# Side-chain swaps in a nanobody against a Chloroflexota protein

The target is a pyridoxamine 5'-phosphate oxidase N-terminal domain-containing protein from Chloroflexota, possibly just one domain of it: MAKMNAREMATFLEGSHIANLVTLYPDGTPHIAPIWYEFRENMFLMFTPSNSRKLQNLAIDNRASISIASYDEPYRYVVAEGYISLDEQSFEAIGLRIATRYRGSQKGEAFVNQLRDEYKMVTLMLSPERLITYKAA

The starting binder is a nanobody: QVQLVESGGGLVQAGGSLRLSCAASGSIFNVLQSGWYRQAPGKQRELVATIFSGGSTIYADSVKGRFTISRDNAKNTVYLQMNSLKPEDTAVYYCRHQIKRGRRVEFYWGQGTQVTVSS

Computed backbone of the complex, before any changes:
Amino acid sequence: MAKMNAREMATFLEGSHIANLVTLYPDGTPHIAPIWYEFRENMFLMFTPSNSRKLQNLAIDNRASISIASYDEPYRYVVAEGYISLDEQSFEAIGLRIATRYRGSQKGEAFVNQLRDEYKMVTLMLSPERLITYKAA
Amino acid sequence: QVQLVESGGGLVQAGGSLRLSCAASGSIFNVLQSGWYRQAPGKQRELVATIFSGGSTIYADSVKGRFTISRDNAKNTVYLQMNSLKPEDTAVYYCRHQIKRGRRVEFYWGQGTQVTVSS
């Protein structure tokens, strides 16, 4: 099974893939939700409403995992296991960057404005302790 | 050895206030989050409030607007300011730290402090 080197992984992660974020319910049952991300400075940056199940789970246990896989060939994936920290003050910059990457500038800005108007938004920062990568030949 | 000790509990009239403190008896590093939990007799322990290492907070719906969690990093102490107390807040209150030790996580609990709210 071939692994990606750091450059290959960074290049793959620049794509607008749909990630799956795993958090833990109070009883240890996994919760999985699709999420947008940005890989930057060896961290996975995300955002979520402060009232989300993800945040309720993280309020009890900071452990999280993220899985990012290509939809099409060539097949590749990255799985990161680590801990999430939160920041409320960075949503403006980080949210706009992420949303722009997935939706483009106009739709991304509109989406961020809608979220800000409807919710108290929080940035999630997953610091990987273990990385598992795969690339097809 | 690290030991967490809660203080500040007691008997209070409905509408009153209490401030709980959770002090560590030893050195604590790499705290990912700290929280207050409570357990009434015959009930499951429930989360009351969490404060993350970066200062963000999460509260149970039943205490939002009435309770405030805070942290003094210099003293390794976490606080819970409880205002507008109701009889339903009667419980043993426990503090907890989630700590990263190398590649693993450890959870440390205090012994609990009783809060009783009389009508």

The site spans a target helix (Leu55 to Ile60), the adjoining loop (Asp61, Asn62) and strands carrying Arg63, Tyr83, Leu86, Glu129 and Arg130. Numbering is sequential along each chain, not by an antibody scheme.

All structures and binding effects here are computed, not measured. Each design makes one swap in the reference, the best binder so far.

## 1. Valine 105 to serine

In CDR3, Val105 rests against target Arg63 and Tyr83. With serine here, does predicted binding drop?

No, it climbs, and this design becomes the reference. Ser105 only grazes target Asp61, Arg63 and Tyr83, while binder Tyr37 and Leu47 meet target Ile60. A smaller, polar side chain may let the binder settle differently.

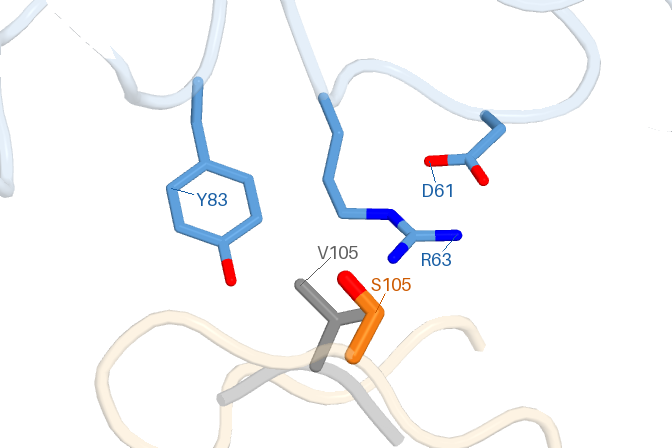
Valine 105 to serine near target Asp61, Arg63 and Tyr83, with the old side chain gray, the new one orange and target residues blue. Throughout, dashed lines are the polar contacts of just the one model drawn; the description keeps to bonds found in a majority of the models.

## 2. Phenylalanine 52 to methionine

In CDR2, Phe52 covers target Ala59, Asn62 and Leu86. Would methionine make the binder better?

Probably not; it looks far worse. Met52 touches target Leu58 and Leu86 but leaves Ala59 and Asn62. A flexible chain likely covers this patch less well than a broad ring.

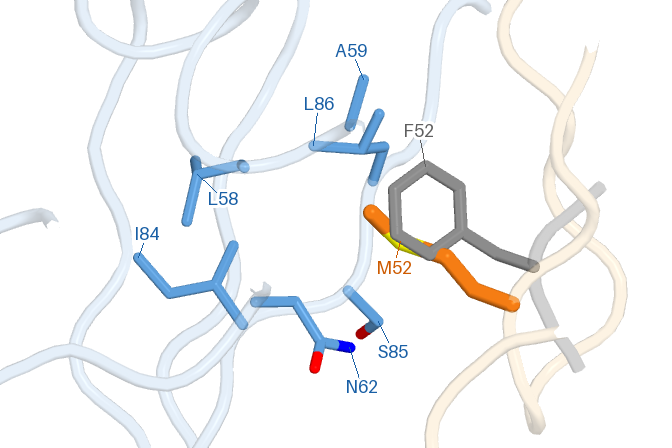
Phenylalanine 52 to methionine near target Leu58, Ala59, Asn62 and Leu86.

## 3. Glutamine 98 to lysine

Gln98, in CDR3, hydrogen-bonds to target Asp61 and Asn62, including the latter's backbone. Would lysine give a firmer hold?

No, the predicted hold is much weaker, and no reliable binding arrangement emerges. Glutamine's amide both donates and accepts hydrogen bonds, whereas lysine only donates, which may matter here.

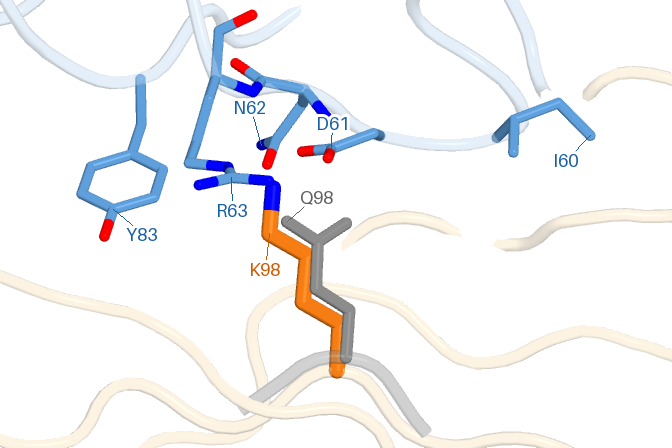
Glutamine 98 to lysine, laid onto the reference's pose near target Asp61, Asn62 and Arg63.

## 4. Arginine 96 to tryptophan

Arg96, in CDR3, hydrogen-bonds to the backbone of target Ile60. Does a tryptophan design retain, exceed or fall short of the reference's binding?

It is predicted to fall far short. Trp96 merely brushes target Ala59 and Ile60. The rigid ring apparently cannot reproduce arginine's backbone bond.

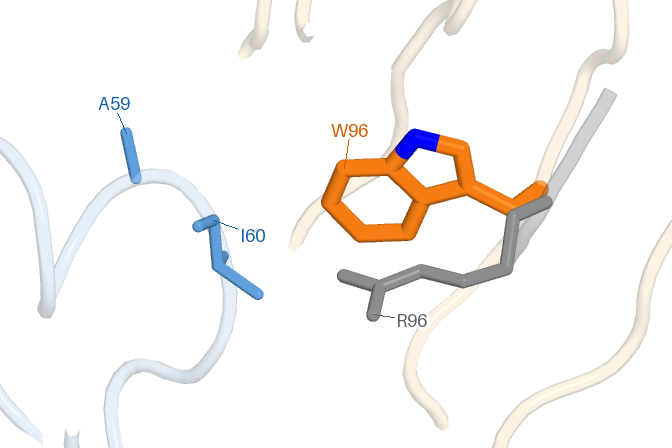
Arginine 96 to tryptophan near target Ala59 and Ile60.

## 5. Threonine 50 to tyrosine

Thr50, in CDR2, sits against target Ala59. With tyrosine here, does predicted binding drop?

Yes, steeply, and the binder's placement becomes uncertain. There may be too little room against the helix for a ring.

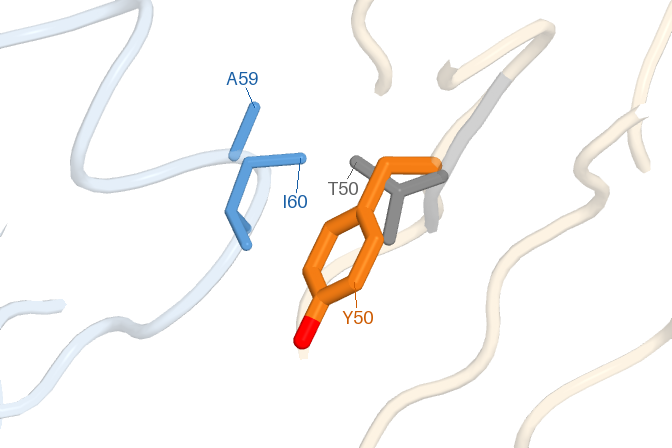
Threonine 50 to tyrosine, laid onto the reference's pose near target Ala59 and Ile60.

## 6. Arginine 96 to leucine

The reference keeps Arg96 and its bond to target Ile60's backbone. Would leucine make the binder better?

Probably not; it looks far worse, with no dependable model of the complex. Leucine's side chain cannot hydrogen-bond, a likely cost even beside a hydrophobic target residue.

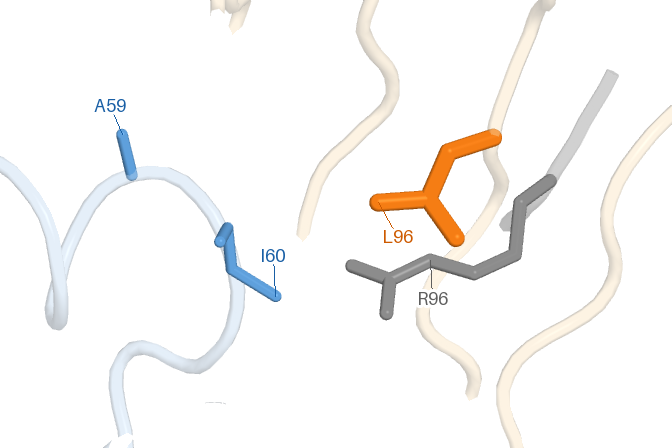
Arginine 96 to leucine near target Ala59 and Ile60.

## 7. Arginine 96 to histidine

Would histidine, replacing the same arginine at target Ile60's backbone, hold on more firmly?

No, far less firmly by prediction, and the binding geometry is again unsettled. Histidine can donate a hydrogen bond but is shorter and usually neutral. Together, these swaps suggest that arginine's reach, and perhaps its charge, matters.

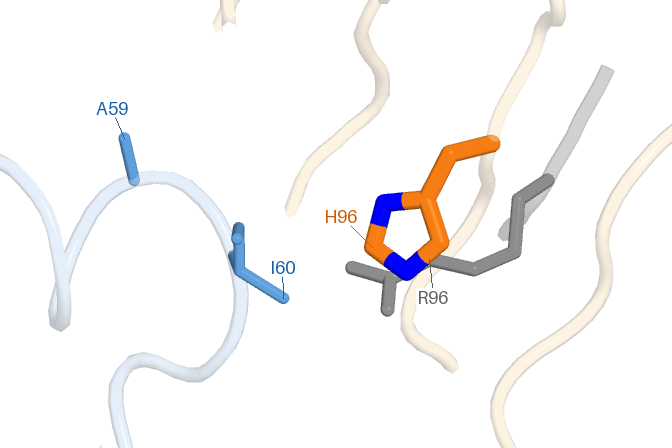
Arginine 96 to histidine near target Ala59 and Ile60.

## 8. Glutamine 33 to isoleucine

In CDR1, Gln33 hydrogen-bonds to the backbone of target Leu58. Does an isoleucine design retain, exceed or fall short of the reference's binding?

It exceeds it in the prediction and becomes the reference. Ile33 nestles against target Ile60 and Asn62, and binder Thr50 gains a hydrogen bond to target Ala59's backbone. A closer fit may outweigh the lost glutamine bond.

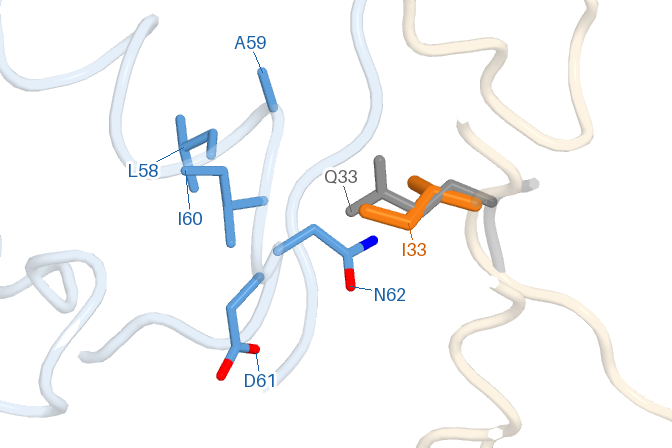
Glutamine 33 to isoleucine near target Leu58, Ile60 and Asn62.

## 9. Serine 56 to tyrosine

Ser56, in CDR2, touches target Leu86 and hydrogen-bonds to its backbone. With tyrosine here, does predicted binding drop?

No, it climbs, and this swap is carried forward. Tyr56 gives up the bond but spreads across target Leu86, Glu88 and Val122, while binder Phe52 gains contact with target Leu58 and Ala59. Covering more nonpolar surface is the likely benefit.

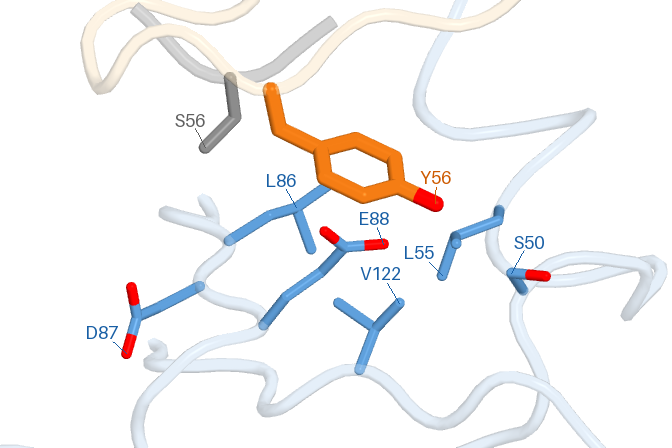
Serine 56 to tyrosine near target Leu86, Glu88 and Val122.

## 10. Arginine 103 to lysine

In CDR3, Arg103 lies against target Glu129 and hydrogen-bonds to its backbone, while its own backbone bonds to target Tyr83. Would lysine make the binder better?

Probably not; it looks about the same, so arginine stays. Lys103 keeps the Tyr83 bond and the Glu129 contact, suggesting that the lost bond to Glu129 is dispensable.

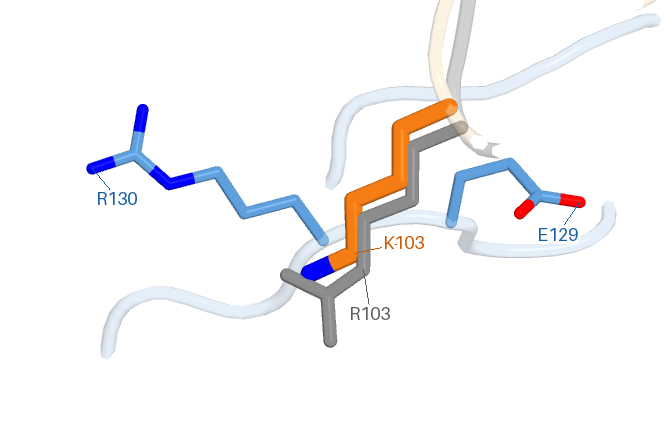
Arginine 103 to lysine near target Glu129 and Arg130.

## 11. Serine 53 to glycine

Ser53, in CDR2, has no lasting contact with the target. Would glycine give a firmer hold?

No, the predicted hold is about as firm as before, and serine stays. Gly53 makes no lasting contact either, so probably little is at stake.

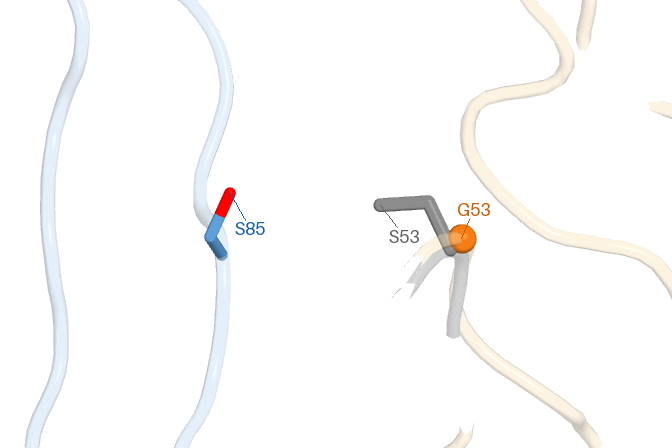
Serine 53 to glycine near target Ser85.

## 12. Tyrosine 56 to threonine

Tyr56 covers target Leu86, Glu88 and Val122. Does a threonine design retain, exceed or fall short of the reference's binding?

It is predicted to fall short. Thr56 touches target Leu86 and Glu88 and restores the bond to Leu86's backbone, but misses Val122. As with serine, that bond seems worth less than the ring's coverage.

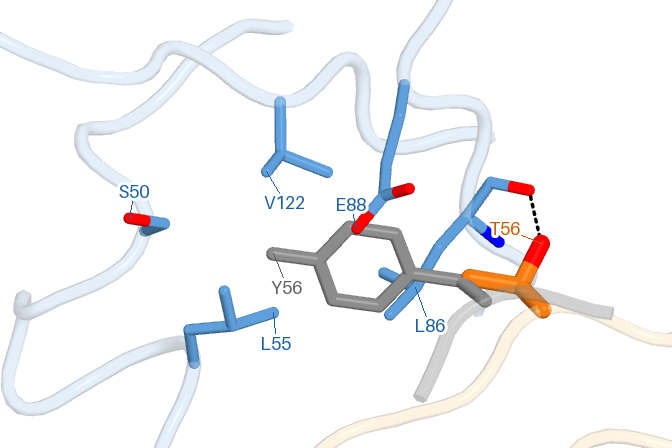
Tyrosine 56 to threonine near target Leu86, Glu88 and Val122.

## 13. Isoleucine 33 to histidine

Ile33 lies against target Ile60 and Asn62. With histidine here, does predicted binding drop?

No, it holds about steady, and isoleucine stays. His33 instead touches target Ala59 and hydrogen-bonds to the backbones of target Leu58 and Ala59. Polar bonds can apparently substitute for isoleucine's packing, so hydrophobicity alone does not explain this position.

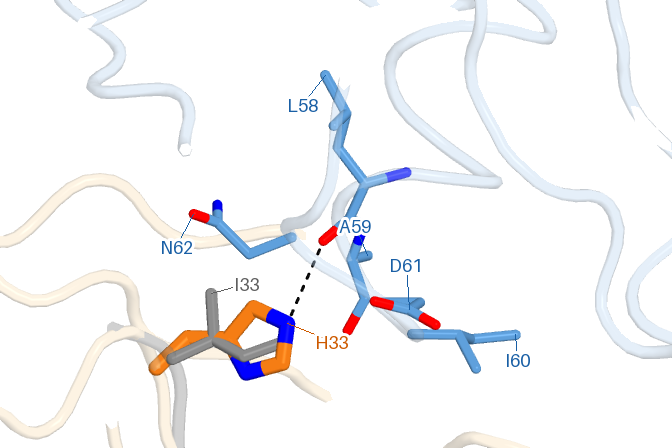
Isoleucine 33 to histidine near target Leu58, Ala59, Ile60 and Asn62.

## 14. Threonine 50 to leucine

Thr50 now both touches target Ala59 and hydrogen-bonds to its backbone. Would leucine make the binder better?

Probably not; it looks far worse. Leu50 keeps the contact without the bond, and binder Ile33, Phe52 and Ile58 each lose a contact with the target helix. As with tyrosine, extra bulk may push the partners apart.

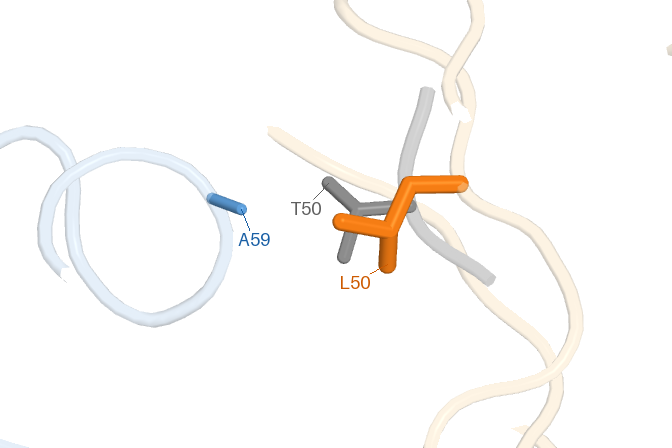
Threonine 50 to leucine near target Ala59.

## 15. Isoleucine 58 to methionine

The binder's Ile58, in CDR2, rests on target Leu55 and Ala59. Would methionine hold on more firmly?

No, about as firmly in the prediction, and the reference stands. Met58 meets the same residues, suggesting that either nonpolar shape fits.

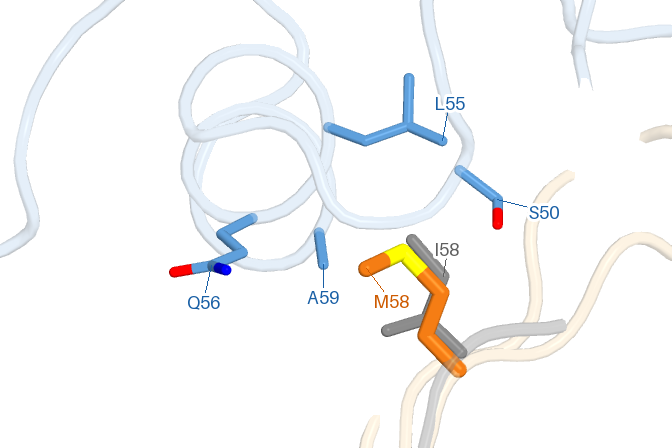
Isoleucine 58 to methionine near target Leu55 and Ala59.

## 16. Glutamine 98 to arginine

Gln98 lies against target Asp61 and Asn62, hydrogen-bonding to the first and to the second's backbone. Does an arginine design retain, exceed or fall short of the reference's binding?

It falls short in the prediction. Arg98 forms a salt bridge with target Asp61 and a hydrogen bond to Asn62, but loses the backbone bond and brings its positive charge close to target Arg63. Repulsion and extra length may count against both arginine and lysine here.

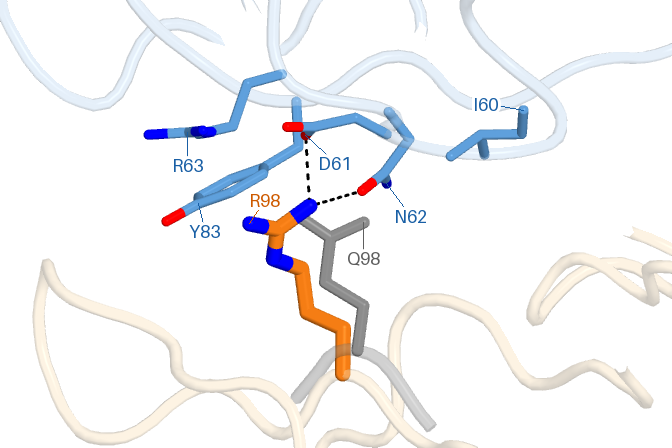
Glutamine 98 to arginine near target Asp61, Asn62, Arg63 and Tyr83.

## The resulting binder

Design 9 is the best overall, combining valine 105 to serine, glutamine 33 to isoleucine and serine 56 to tyrosine. It is predicted to bind far better than the starting nanobody, with a confidently modelled interface.

Its sequence is: QVQLVESGGGLVQAGGSLRLSCAASGSIFNVLISGWYRQAPGKQRELVATIFSGGYTIYADSVKGRFTISRDNAKNTVYLQMNSLKPEDTAVYYCRHQIKRGRRSEFYWGQGTQVTVSS

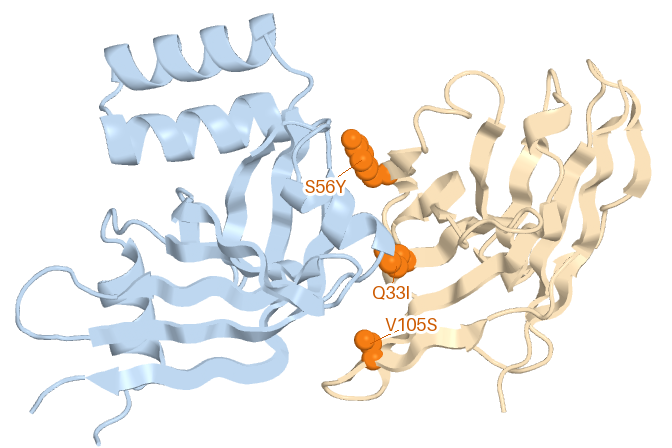
The final complex, with the target pale blue, the binder pale orange and the side chains that differ from the start as orange spheres.

## What this target wants

Along the target's helix and adjoining loop, the predictions favor precise hydrogen bonding: a small Thr50 at Ala59's backbone, a long Arg96 at Ile60's backbone and a neutral Gln98 at Asp61 and Asn62. Nearby, binder position 33 accepts isoleucine or histidine, and position 58 isoleucine or methionine.

Around target Leu86, they favor aromatic rings, with Phe52 bridging to the helix and Tyr56 extending to target Glu88 and Val122.

At target Tyr83, they favor serine over valine at binder position 105, and the backbone of binder residues 103 to 105 supplies hydrogen bonds. Position 103 accepts arginine or lysine. Binder Lys100 forms a salt bridge with target Glu129, though no swap tests its importance.

The predictions argue against bulk at binder position 50, replacing Arg96, positive charge at 98 and giving up the ring at 52 or 56.